Recognition of a Histidine Kinase Surface by a Helical Minibinder

A binding site built largely from helices asks its partner to match both their shape and their mixed chemistry. On this histidine kinase, alanines and larger nonpolar side chains lay among serines, threonines and charges of both signs. The problem was to cover the nonpolar surface while compensating any polar groups that lost their water.

The target sequence was: MSTPLKTISKDATLEAAATAMRDSEIKALVVTTDPPSIVTSTDLVAAAAEGRDPTELQVTAVMTESVETVPPDLYLEEVAAMMTGLGINHLPVVDDDDYVGMVSSTDITAELS

The starting minibinder, with 69 residues and two helices at the interface, was: PPEGSMSASAKQFLIVRLDKLQDLFDDLRRVMDDDDDDDDDDGKRKDVISILYDFLQDEIESMAEALES

Computed backbone of the complex, before any changes:
């Protein structure tokens, strides 16, 4: 199940990112960098687990600068293999240069259930 | 269906990720347990950490249930 794709400013704090994720019930945001980056709830958790203050850090301090994307018709097993091989947990879905969604570990979990 | 709906790659991905999430969960719990009251600015930090804790716990539970089937 693809979740709605949302963006956040690179100047946003981790607090703002966490709030946006909760309000939209999503676990990843596209950061409006060039090229685009991804920040995930796990990235925010990792910073908090290090004892950092999420109200003082910006998403750029923790975001993933992965530029790999997938087309909308890729099989989920192929996506999982890519995510394992690249060490990432989210892949933006791009159709004709448009970000149309994201595939995540949540989608892999749902397929397994 | 055996064709890619349930695969070794998907299970392997979830096994590896669940292990990493459990380590993060332990680390986050340690940080929350060590949080002294002398540095609680206005509750914003604790509120954010609580949001993140809930996300992590939910993801771990979902993955563990999926792998048990």
């Amino acid at each position: 199940m693809s979740t709605p794709l949302k963006t956040i400013s690179k100047d946003a704090t981790l607090e703002a990112a966490a709030t946006a994720m909760r309000d939209s019930e999503i676990k990843a945001l596209v950061v409006t960098t060039d090229p685009p980056s991804i920040v995930t709830s796990t990235d925010l958790v990792a910073a908090a687990a290090e004892g950092r203050d999420p109200t003082e850090l910006q998403v750029t301090a923790v975001m993933t600068e992965s530029v790999e994307t997938v087309p909308p018709d890729l099989y989920l097993e192929e996506v999982a293999a890519m995510m394992t091989g690249l060490g990432i947990n989210h892949l933006p879905v791009v159709d004709d240069d448009d970000y149309v969604g994201m595939v995540s570990s949540t989608d892999i979990t749902a397929e397994l259930s | 269906p055996p064709e890619g709906s349930m695969s070794a790659s998907a299970k392997q991905f979830l096994i590896v990720r669940l292990d990493k999430l459990q380590d993060l969960f332990d680390d986050l719990r340690r940080v929350m347990d060590d949080d002294d009251d002398d540095d609680d600015d206005d509750g914003k930090r604790k509120d954010v950490i609580s949001i993140l804790y809930d996300f992590l716990q939910d993801e771990i539970e979902s993955m563990a249930e999926a792998l048990e089937s």

All structures and binding effects described here were inferred by computation, and none was observed in an experiment. Each round made one or more changes to the current lead, the best binder design up to that point, and was judged against it.

1. Changing I to W at position 49, in the second helix, gave a poorer predicted binder, and the starting design remained the current lead. The isoleucine had only grazed target A48 and P54, whereas the indole lay against both. This closer contact did not explain the loss, although so large a ring may have been hard to accommodate.

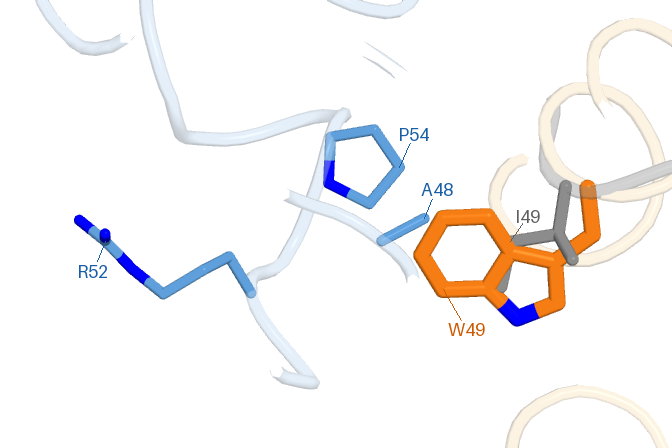
I to W at position 49, with the old side chain in gray, the new one in orange, and target A48, R52 and P54 in blue. These views use one predicted model apiece and draw its polar contacts as dashes; only those that persist from model to model count as bonds in the text.

2. A to I at position 10, in the first helix, was predicted to be harmless but no improvement, and was not kept. The alanine had lightly touched target A80 and I108; isoleucine reached L76 and L112. Binder F13 gained contact with target A80 while binder K11 lost target L112, suggesting an even trade.

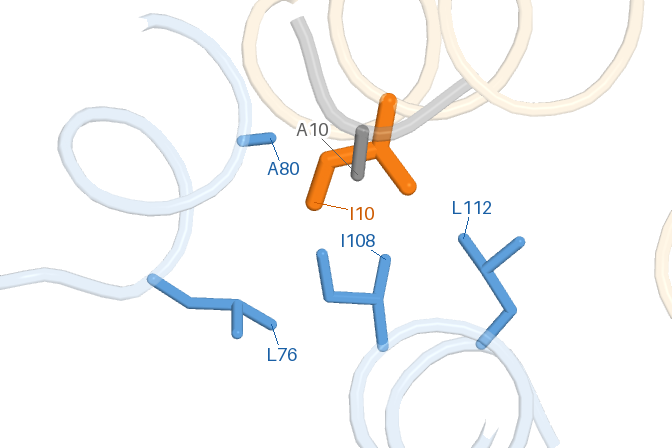
A to I at position 10, with target L76, A80, I108 and L112.

3. V to Y at position 48 and F to M at position 55 were together predicted to be harmful and were dropped. In the second helix, tyrosine added target L14 and A18 to valine's partners, E15 and P54. Methionine kept target M21 and S41 but exchanged R22 for K27. Losses elsewhere, including the hydrogen bond from binder R17 to target T42, may have outweighed the additions.

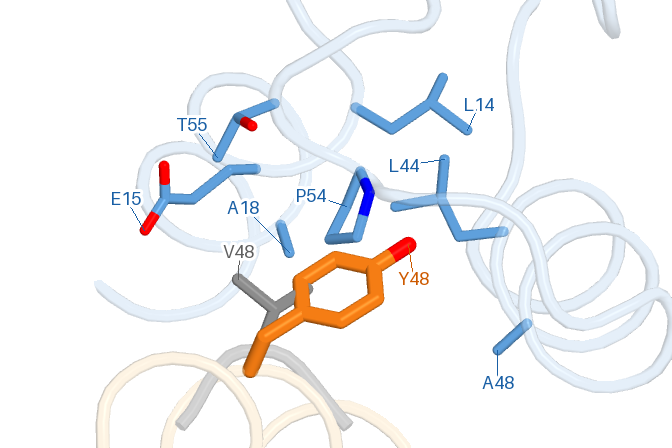
V to Y at position 48, with target residues including L14, E15, A18 and P54.

4. Pairing R to H at position 17 with L to Y at position 56 produced a poorer predicted binder, which was set aside. Tyrosine retained contact with target V45 and hydrogen-bonded to S41. On the first helix, the shorter histidine stayed against target N89 but lacked arginine's bond to T42. Either change could have been responsible.

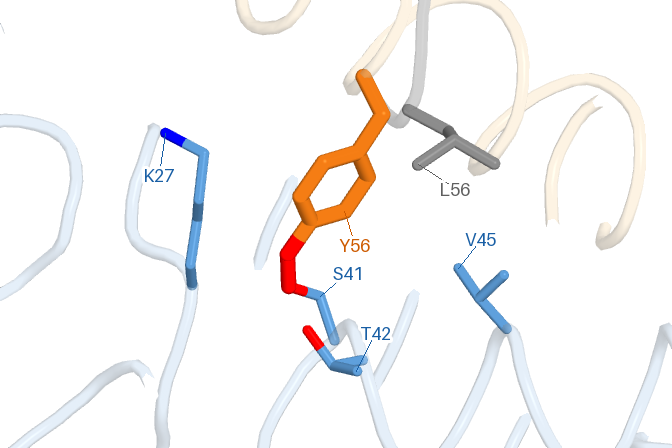
L to Y at position 56, with target K27, S41, T42 and V45.

5. This round combined S to T at position 9, K to E at position 20, K to R at position 44 and S to Q at position 69. The result was a better predicted binder and became the current lead. Threonine lay against target A80 and A81, where serine had met E77. Arginine formed a salt bridge with target E15 and rested on T55, both only brushed by lysine. Binder E20 and Q69 made marginal contact. The new ion pair and threonine's methyl group were plausible contributors, but neither was isolated.

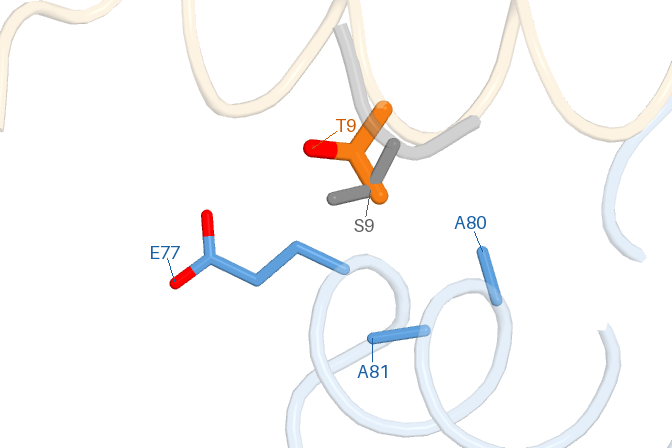
S to T at position 9, with target E77, A80 and A81.

6. A to Q at position 10, E to S at position 20, L to F at position 52 and S to D at position 62 were jointly predicted to be harmful, and none was retained. Phenylalanine extended beyond target L44 and V45 to A48 and P54, and aspartate paired with target K27. Binder Q10 and S20 had no stable partners, however, and binder positions 10, 13 and 14 lost their hold on target I108 and L112. Uncovering that nonpolar patch may have been costly.

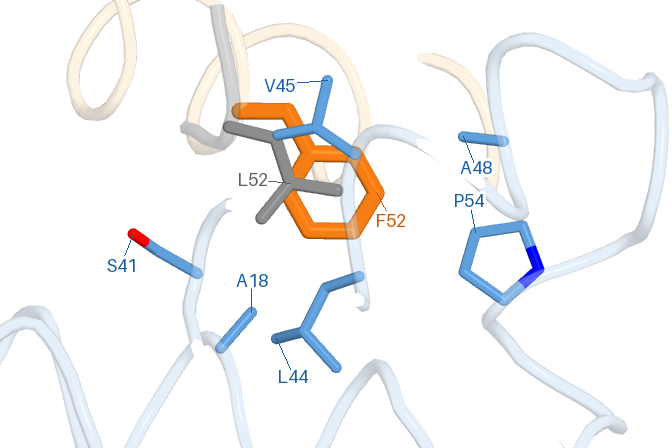
L to F at position 52, with target residues including L44, V45, A48 and P54.

7. With R to Q at position 17 and I to V at position 49, the design was a poorer predicted binder, so the current lead stood. Arginine had hydrogen-bonded to target T42 and N89; glutamine merely skimmed I88 and N89. Binder position 49 remained peripheral, making the lost bonds the likelier, though unproven, cause.

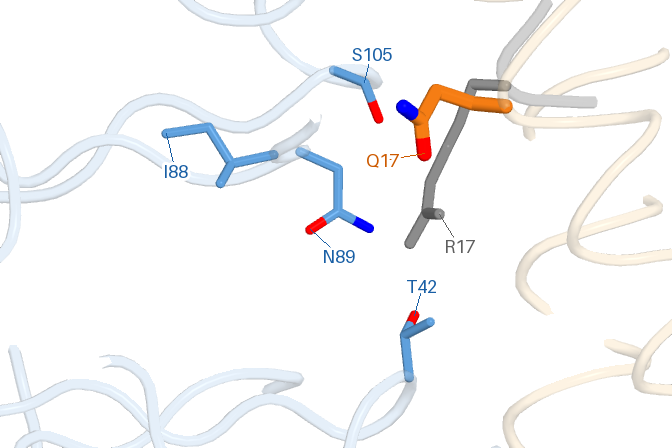
R to Q at position 17, with target T42, I88, N89 and S105.

8. S to A at position 62 left predicted binding about the same and was not adopted. Both side chains sat on the second helix, just within reach of target T109, so the hydroxyl appeared dispensable. New hydrogen bonds from binder M6 and T9 to target E77 brought no evident benefit.

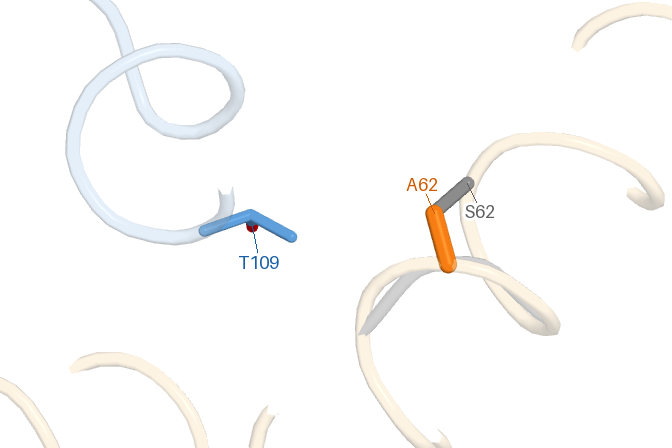
S to A at position 62, with target T109.

9. M to I at position 63 was predicted to be helpful and entered the current lead. From the second helix, methionine had made glancing contact with target S105 and T109, and isoleucine did so only with T109. Binder K11 regained target L112. The local contacts did not explain the gain, though a compact, less flexible side chain may have helped seat the helices.

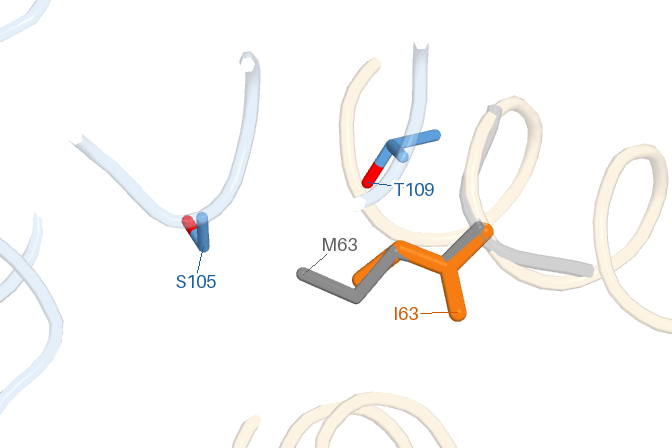
M to I at position 63, with target S105 and T109.

10. E to A at position 68 gave neither a better nor a poorer predicted binder, and glutamate stayed. Neither residue, at the end of the second helix, engaged the target consistently, which fitted the indifference to charge.

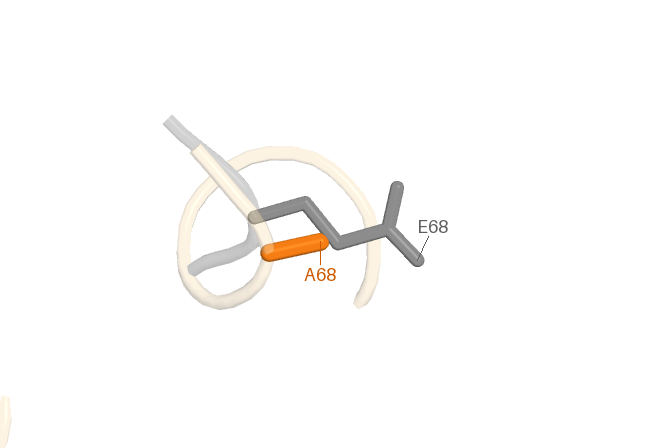
E to A at position 68, with no target residue near enough to draw.

11. Changing E to L at position 59, in the second helix, was predicted to be harmful and was rejected. Glutamate had formed a salt bridge with target K27 and a hydrogen bond to S105. Leucine could make neither and only brushed target T42 and T106. This polar part of the site apparently favored a carboxylate.

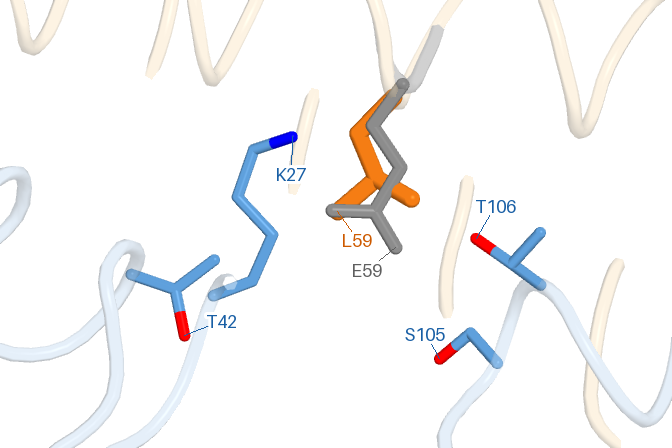
E to L at position 59, with target K27, T42, S105 and T106.

12. L to F at position 28, R to H at position 44, R to S at position 45 and I to Y at position 63 yielded a far poorer predicted binder, which was discarded. Phenylalanine added target V45 to A48 and A49, while serine and tyrosine hydrogen-bonded to target D53 and S105, respectively. Histidine reduced the salt bridge with target E15 to a hydrogen bond and gave up T55. The lost ion pair or the added aromatic bulk could have contributed.

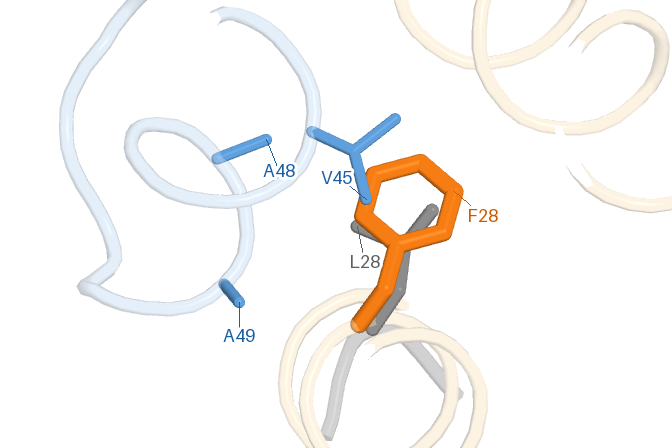
L to F at position 28, with target V45, A48 and A49.

13. L to F at position 56, made alone, was predicted to be harmful, and leucine was kept. In the current lead it had scarcely reached target V45, whereas the ring pressed against T42 and V45. Together with the tyrosine of round 4, this suggested that an aromatic group fitted poorly here despite making more contact.

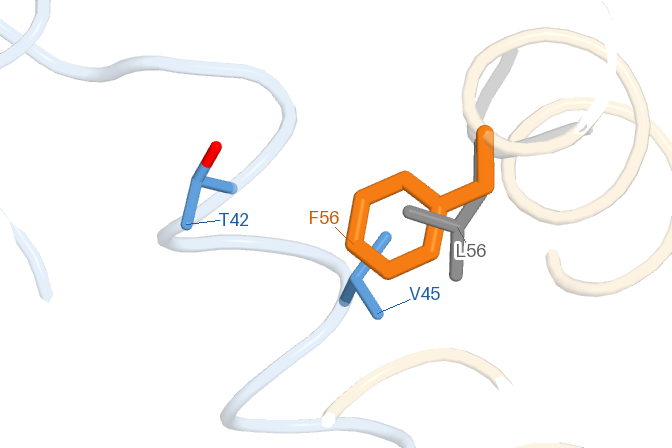
L to F at position 56, with target T42 and V45.

14. E to Q at position 20, in the first helix, was predicted to be harmless, with no gain to carry forward. Glutamate had only fringed target N89, and glutamine found no lasting partner. The charge seemed to matter little.

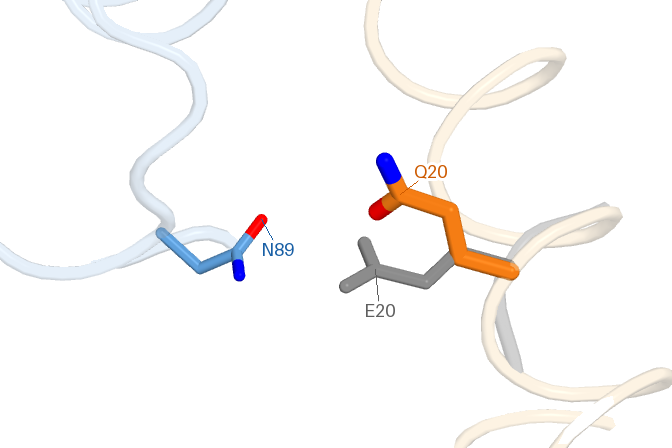
E to Q at position 20, with target N89.

15. Combining L to I at position 14 with L to M at position 52 made a far poorer predicted binder, and both leucines stayed. Binder L14 had spanned target I108, T109 and L112, but isoleucine, which branches nearer the backbone, held only T109. Methionine kept target L44 and V45 and added P54. Binder K11 also lost target L112, and binder E59 its bond to target S105. As in round 6, reduced nonpolar coverage was a plausible cause, although both rounds also altered position 52.

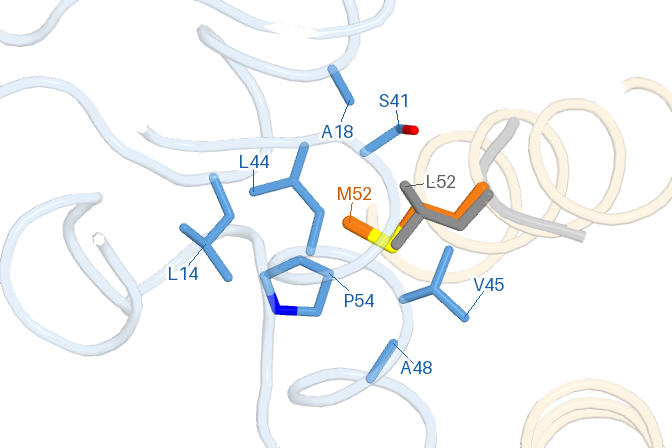
L to M at position 52, with target residues including L44, V45 and P54.

16. P to N at position 1 and V to T at position 48 were together predicted to be helpful, and both passed into the current lead. The binder's first residue, in a loop, had no settled target contact in either form. Threonine kept valine's partners, target E15 and P54, and binder L56 settled against target V45. A hydroxyl may have suited the neighboring glutamate at little change in size, but the contacts did not establish which change mattered.

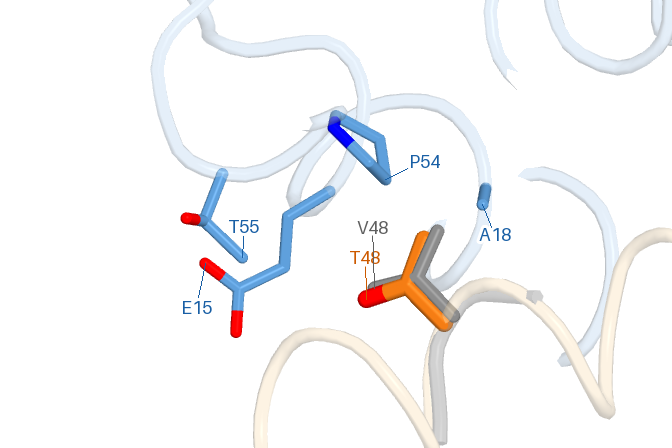
V to T at position 48, with target E15, A18, P54 and T55.

17. S to L at position 62 gave a comparable predicted binder, leaving the current lead in place. Leucine, like serine and alanine, only grazed target T109, although binder M6 picked up target E111. Position 62 again appeared tolerant of uncharged replacements.

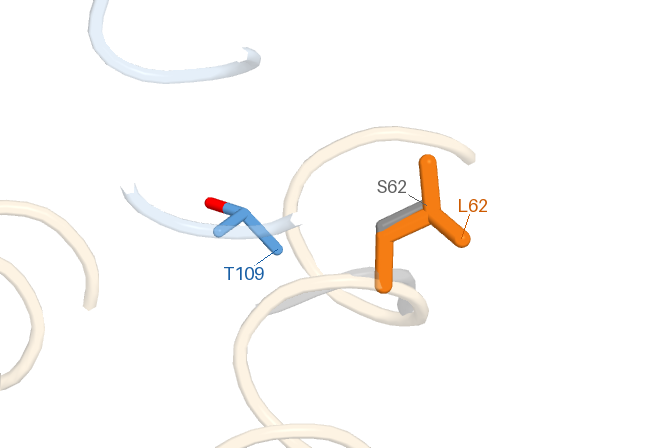
S to L at position 62, with target T109.

18. Four second-helix changes, R to A at position 45, F to P at position 55, L to M at position 56 and L to V at position 67, were collectively predicted to be harmful and were dropped. Phenylalanine had lain across target M21, R22, K27 and S41; proline kept only a trace of contact with K27. Alanine met target P54 instead of D53, methionine retained V45, and valine lost a faint contact with L112. The missing ring and proline's tendency to disrupt helices were likely factors, though neither was tested separately.

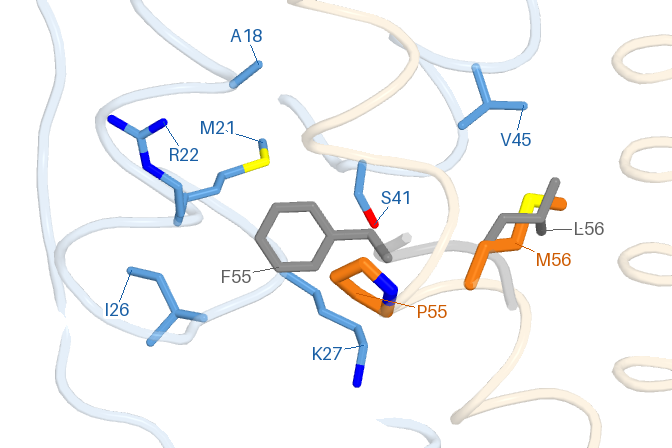
F to P at position 55 and L to M at position 56, with target residues including M21, R22, K27, S41 and V45.

19. L to A at position 67 resulted in a far poorer predicted binder and was not kept. Leucine had made only slight contact with target L112, and alanine made no stable contact. That difference hardly explained so large an effect. The leucine may instead have supported the binder's own fold near the end of the second helix.

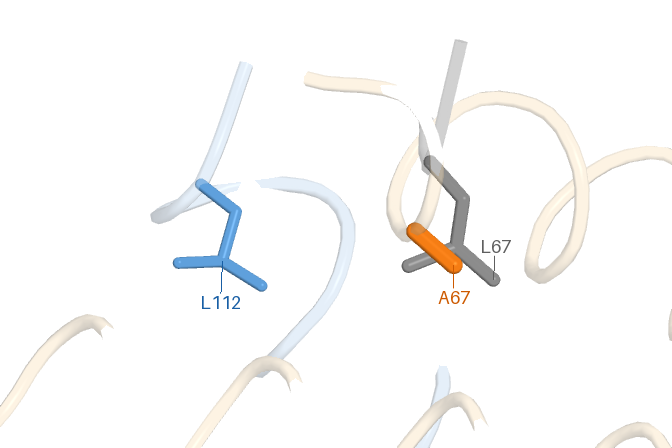
L to A at position 67, with target L112.

The best design overall came from round 16 and carried the changes of rounds 5, 9 and 16, giving binder N1, T9, E20, R44, T48, I63 and Q69. It was a far better predicted binder than the starting design, and its interface was modelled with confidence.

Its sequence was: NPEGSMSATAKQFLIVRLDELQDLFDDLRRVMDDDDDDDDDDGRRKDTISILYDFLQDEIESIAEALEQ

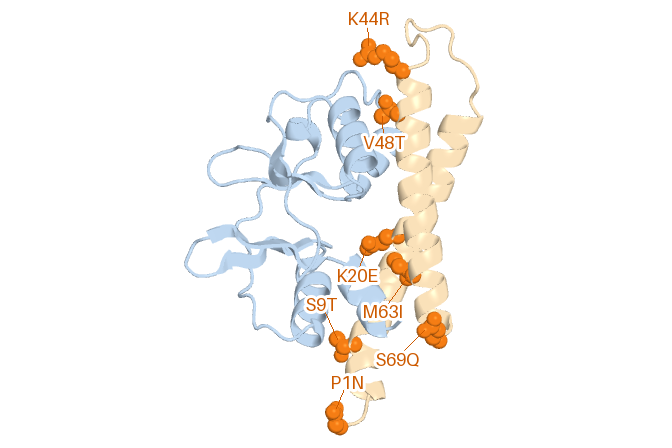
The whole final complex, with the target in pale blue, the binder in pale orange, and side chains that differ from the start as orange spheres.

For this target, the predictions favored nonpolar coverage of two regions. Binder F13 and L14, flanked by A10 and K11, covered the surface around target M83, I108 and L112. The aliphatic binder residues L24, L28, V31, L52 and L56 covered the stretch from target L44 to A49, while the ring of binder F55 lay over target M21 and R22. Favored designs also supplied charged side chains with enough reach for the polar groups: binder R17 for target T42, binder R44 for target E15, and binder E59 for target S105 and nearby K27.

Elsewhere on the binder, the predictions favored isoleucine at position 63, leucine at 67 and, on evidence from paired changes, a small residue such as threonine at 48. Positions 20, 62 and 68 tolerated the single changes tried. The clearest things to avoid were tryptophan at 49, an aromatic ring at 56, a nonpolar replacement at 59 and truncation at 67. Combined changes also cautioned against replacing binder L14, R17, L52 or F55. Added contact from a bulkier side chain was not enough to make a better predicted binder.